Researcher: The site on putative VP5 from Microviridae mixes oily side chains with charged and polar ones, spread over strands, helices and loops. A binder has to cover that surface while paying for every polar group it takes out of water.

The target sequence is: MRLEKEMVPLRLYSIYDSKAEQFSPPQVYHNDMLALRAFEGIVNDDKMLIKKYPEDFTLYYVGNLGDSDGRYYVENCDESRIPVMVGRAIEYVQTVDNDSTK

The starting design, an 83-residue minibinder, is: SMNEIKLRFYEENVAMLKDSADFLRDLYREEKAAGSPRGYIRLIRALYRWTLRQYRKYKRLARETRARVDREYRRAGISPRSS

How do they meet?

Modeller: The structures and the shifts in binding are all computed predictions, with nothing measured in the lab. The binder's first helix supplies most of the interface, from I5 against target A20 to L27 against target H30. Its second helix adds contacts around target L10, P26 and L65. Each step is compared with the incumbent, the best design so far.

Researcher: What happens to affinity when S20->R is introduced into the binder?

Modeller: Predicted affinity falls. S20, in the first helix, lies against target Q27 and hydrogen-bonds to the backbone of target V28. With arginine there is no reliable bound arrangement, plausibly because so long a side chain cannot fit where serine approaches the backbone.

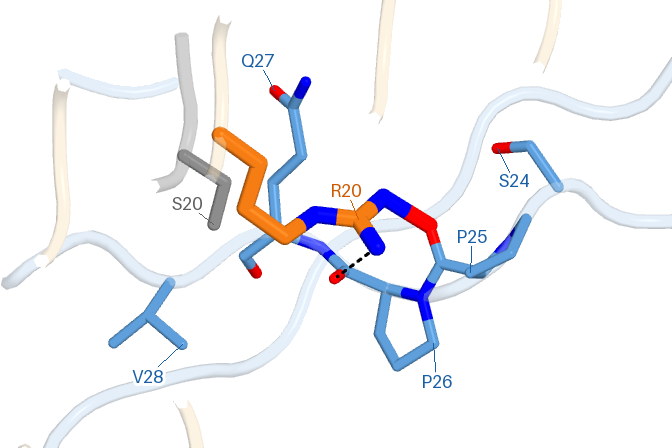
S20->R beside target S24, P25, P26, Q27 and V28, with the old side chain gray, the new one orange and target residues blue. Throughout, dashed lines are the polar contacts of just the one model drawn; the description keeps to bonds found in a majority of the models.

Researcher: Give a verdict on F9->L: tighter, looser or the same?

Modeller: Looser, by prediction. F9, in the first helix, rests on target D17, A20, Q22 and F23. The leucine variant cannot be placed with confidence, which suggests that the ring's breadth matters as well as its oiliness.

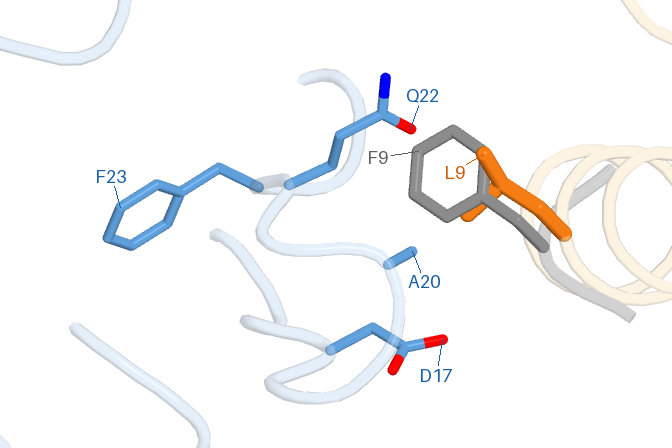
F9->L with target D17, A20, Q22 and F23.

Researcher: Is the variant with F9->H and S20->A a poorer binder than the incumbent?

Modeller: Yes, it is modelled as poorer, and its docking is uncertain. Histidine puts a smaller, more polar ring where F9 meets target Q22 and F23, while alanine lacks the hydroxyl that bonds to target V28. Either change could be responsible.

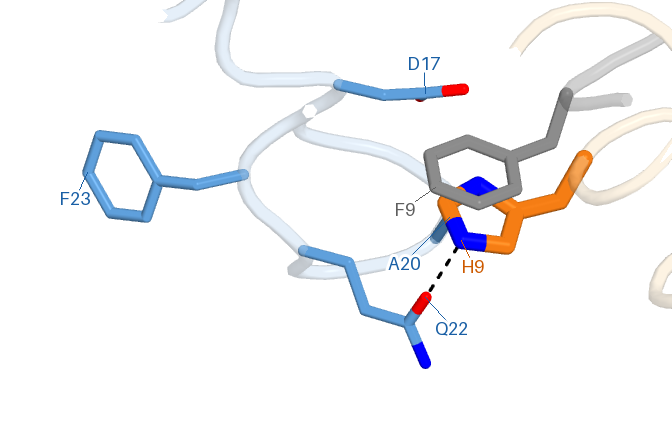
F9->H with target D17, A20, Q22 and F23.

Researcher: Is R8->F bad news for binding?

Modeller: Yes, predicted binding suffers. R8, in the first helix, forms salt bridges with target D17 and D56 and lies along target K19, L49 and F57. Phenylalanine cannot pair with those acids, which may be why no convincing complex emerges.

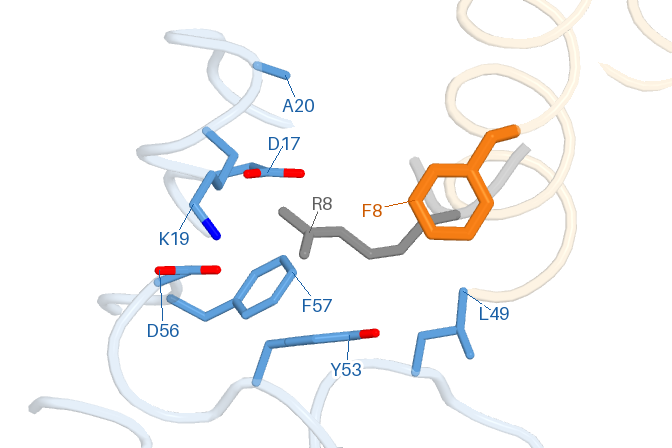
R8->F among target D17, K19, L49, D56 and F57.

Researcher: Is Y40->D an upgrade?

Modeller: No, a predicted downgrade. Y40, in the second helix, covers target M7 and L10. A short, charged aspartate seems a poor partner for those greasy residues, though the variant's placement is too doubtful to show new contacts.

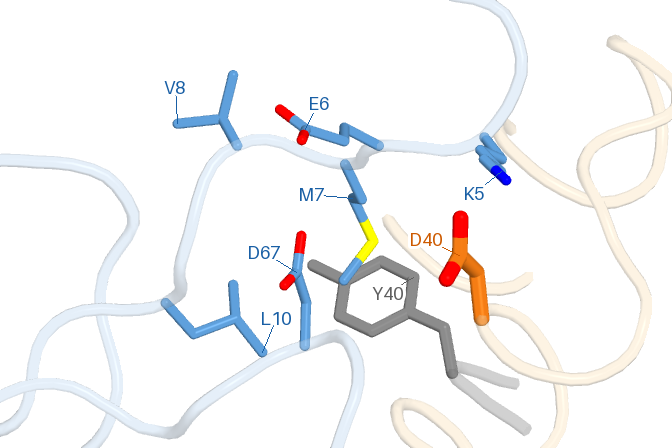
Y40->D near target M7, V8, L10 and D67.

Researcher: What do R8->V and N13->Q together do to affinity?

Modeller: Computed affinity drops, and no dependable pose remains. Valine cannot make R8's salt bridges to target D17 and D56, and glutamine lengthens a first-helix side chain that touches target S24. Charge loss is a reasonable suspect, but the effects are not separated.

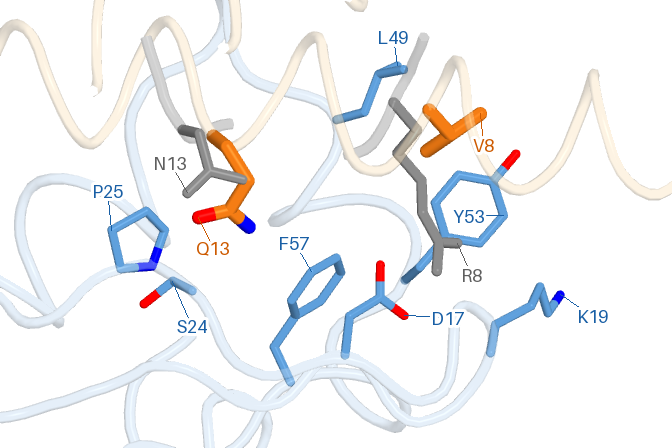
R8->V and N13->Q with target D17, K19, S24, P25, L49 and F57.

Researcher: Tighter, looser or the same with L43->W?

Modeller: Looser in the prediction. L43, in the second helix, sits against target loop residues L65 and G70. Tryptophan may be too bulky there, but there is no trustworthy bound structure to confirm it.

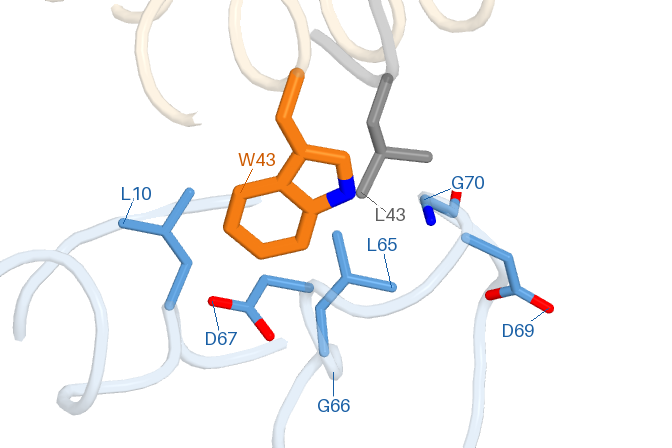
L43->W beside target L10, L65, D67 and G70.

Researcher: Do S79->P and R81->L make a poorer binder than the incumbent?

Modeller: No, a far better one by prediction, and both changes carry forward. They lie in the binder's tail loop, where neither position holds a steady target contact before or after, so contacts do not explain the gain. Proline may restrain the tail, and leucine makes it oilier, but neither can take the credit alone.

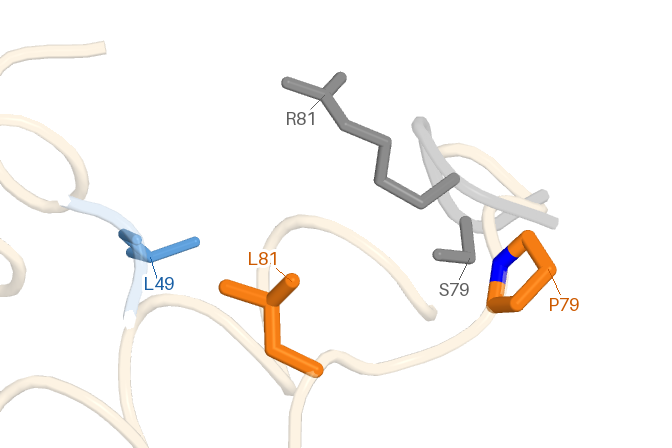
S79->P and R81->L with target L49, the old binder laid onto the new pose.

Researcher: Is L27->F with L81->D bad news?

Modeller: Yes, predicted binding suffers badly, with no clear docking. L27, in the first helix, touches target H30, while binder L81 has no stable partner. Crowding at H30 or a negative charge in the tail could each contribute.

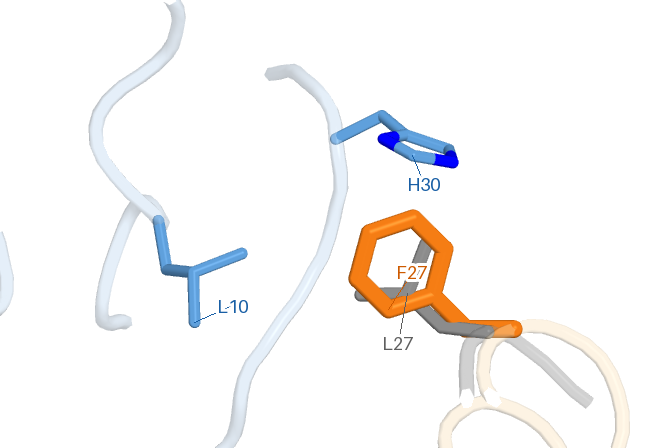
L27->F with target L10 and H30.

Researcher: Is L81->H an upgrade?

Modeller: No, a computed downgrade. Neither residue keeps a consistent hold on the target, so the contacts offer no explanation. This does isolate binder position 81, where leucine is preferred to histidine, perhaps for its hydrophobicity.

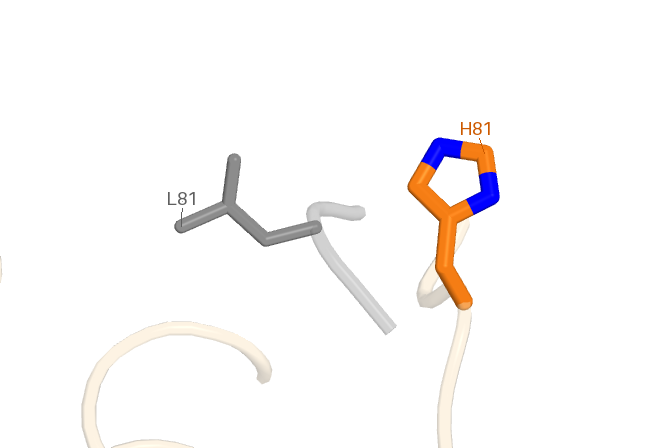
L81->H, the old binder laid onto the new pose, with no target residue near enough to draw.

Researcher: How does affinity respond to E11->H with L43->A?

Modeller: It is predicted to fall sharply. In the incumbent, first-helix E11 touches target M48, and binder L43 now rests on target D67 and G70. The variant finds no reliable seat. Alanine may leave a gap and histidine alters both shape and charge, so the blame cannot be assigned.

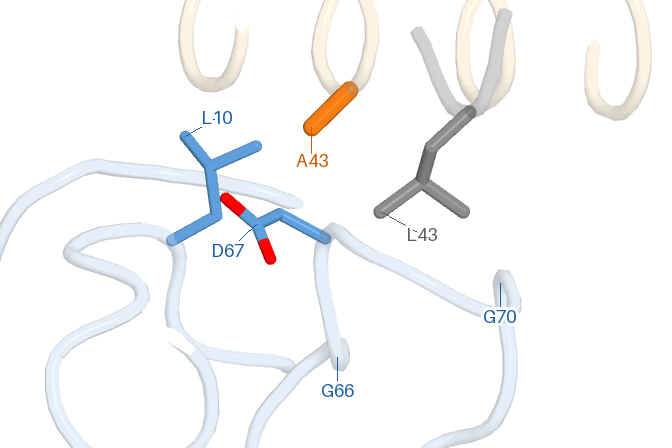
L43->A with target L10, G66, D67 and G70.

Researcher: What is the verdict on Y40->L?

Modeller: Much looser, as modelled. Binder Y40 now lies against target L10 and D67, and leucine exchanges these for target V8. Taken with the aspartate result, this suggests that the position needs the reach and flat face of an aromatic ring.

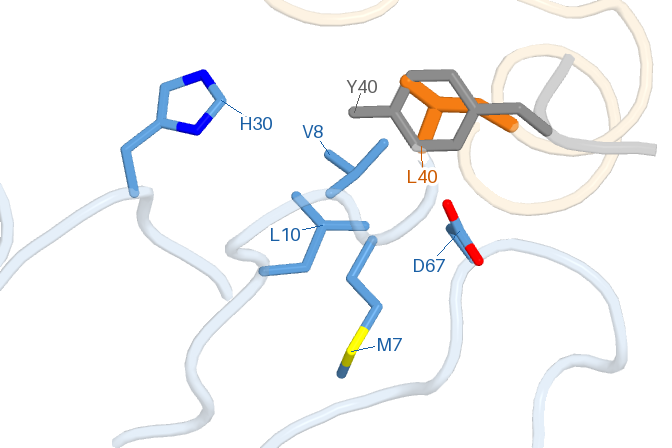
Y40->L among target M7, V8, L10, H30 and D67.

Researcher: Is the L52->M variant a poorer binder than the incumbent?

Modeller: No, it is predicted to bind better, and it becomes the incumbent. Neither leucine nor methionine at this second-helix position steadily touches the target. The more flexible methionine might adjust the binder's own packing, but the contacts leave the cause open.

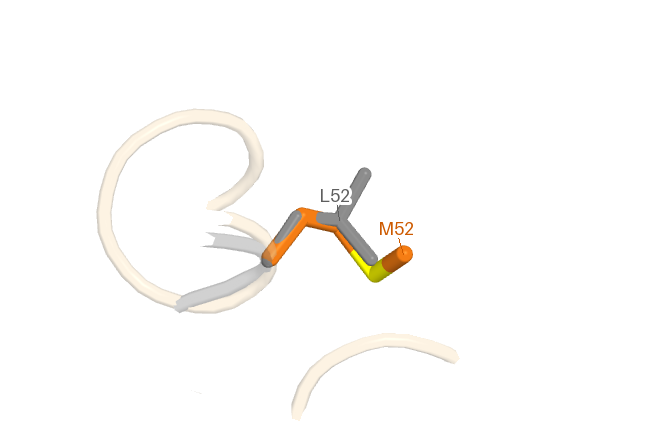
L52->M, with no target residue near enough to draw.

Researcher: Is R8->A bad news for binding?

Modeller: Yes, expected binding suffers greatly. Alanine keeps only target L49, losing the salt bridges to target D17 and D56 and the packing against target K19, Y53 and F57. Farther along, binder S20 loses a backbone hydrogen bond to target Y29, so arginine appears to help seat the helix as a whole.

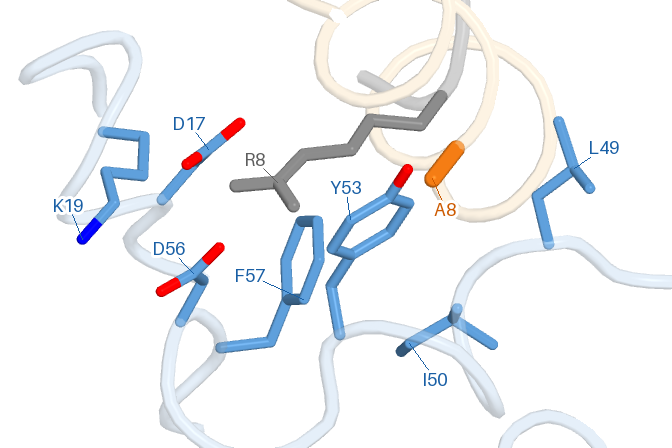
R8->A among target D17, K19, L49, Y53, D56 and F57.

Researcher: Is E12->R an upgrade?

Modeller: No, a large predicted downgrade. E12, in the first helix, touches target I15 and F57, close to the like charge of target D17. Arginine removes that repulsion and touches target I50 and F57, but it loses I15 and forms no salt bridge. A long, charged side chain probably sits badly in this oily patch.

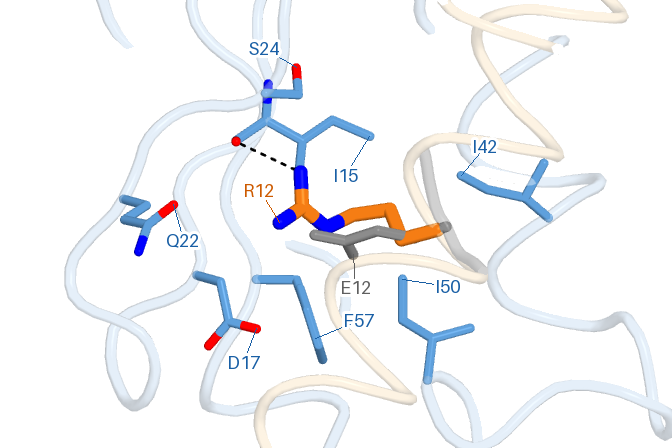
E12->R with target I15, D17, I42, I50 and F57.

Researcher: What happens to affinity with E12->L?

Modeller: Predicted affinity rises, and the change is kept. Leucine retains target I15 and F57, adds target I50, and takes away the negative charge beside target D17. Since arginine also removes that charge and fares badly, the likely advantage is a nonpolar side chain that fits the patch and is cheap to bury.

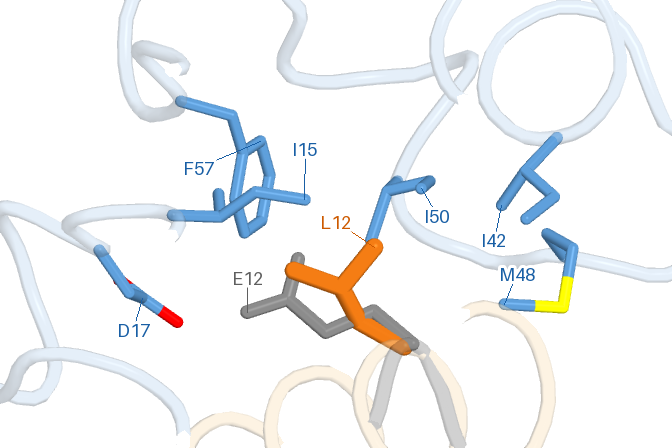
E12->L with target I15, D17, I42, I50 and F57.

Researcher: Tighter, looser or the same with R8->I and Y40->F?

Modeller: Looser by computation, so the incumbent stays. Isoleucine touches target L49, I50, Y53 and F57 but gives up the salt bridges and target K19. Phenylalanine keeps target L10 and D67 and adds V8. Elsewhere, binder S1 gains a backbone hydrogen bond to target Y53, and binder E4 meets target L49 and K52. Meanwhile binder I5 and F9 leave target A20, and F9 also leaves target F23. The new packing may fail to repay the lost charge pairing, though neither change is tested alone.

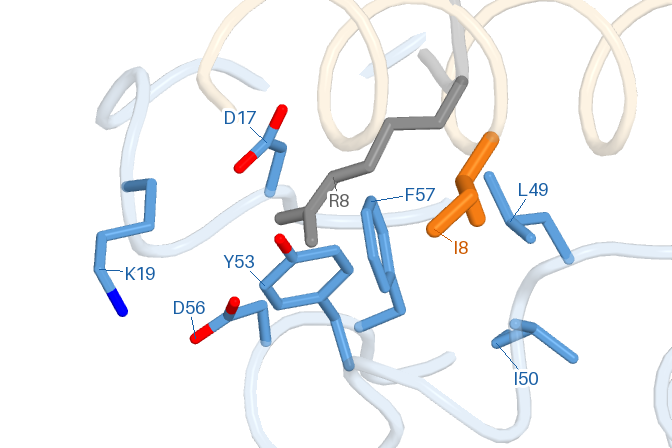
R8->I among target D17, L49, I50, Y53, D56 and F57.

Researcher: Which design comes out best overall?

Modeller: The one carrying E12->L, L52->M, S79->P and R81->L. It is predicted to bind far better than the start, with a confidently modelled interface. In this complex binder L81 does touch target L49, a possible clue to the preference for leucine, although that contact is not steady when the change first appears.

Its sequence is: SMNEIKLRFYELNVAMLKDSADFLRDLYREEKAAGSPRGYIRLIRALYRWTMRQYRKYKRLARETRARVDREYRRAGIPPLSS

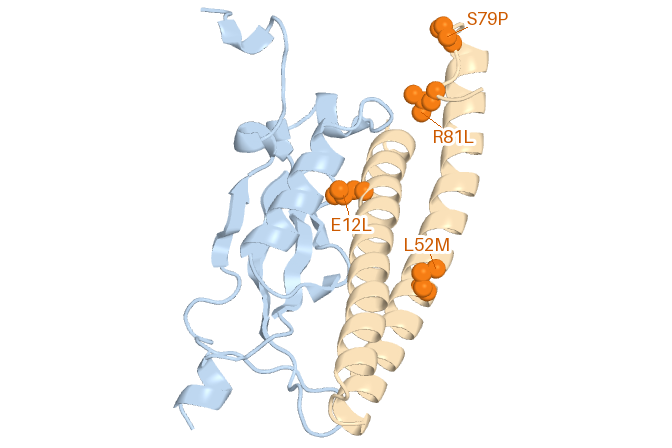
The whole final complex, with the target pale blue, the binder pale orange and the side chains that differ from the start as orange spheres.

Researcher: What does this target want from a binder?

Modeller: The predictions favor a first helix that matches charged and oily patches separately. That means arginine at binder position 8 for target D17 and D56, phenylalanine at 9 against target A20, Q22 and F23, and leucine at 12 for target I15, I50 and F57. At binder position 20 they favor a small serine that reaches the backbone of target V28. Binder M16 and F23 also pack broadly, and binder D19 hydrogen-bonds to target Y29, though no step tests them.

On the second helix, the predictions favor tyrosine at 40 against target L10 and D67, and leucine over tryptophan at 43. They also favor binder M52 and the tail pairing of P79 with L81, for reasons the contacts largely leave unexplained. They weigh against removing the arginine at 8, placing either charge at 12, putting a long side chain at 20, trading the rings at 9 or 40 for leucine, or making 81 polar.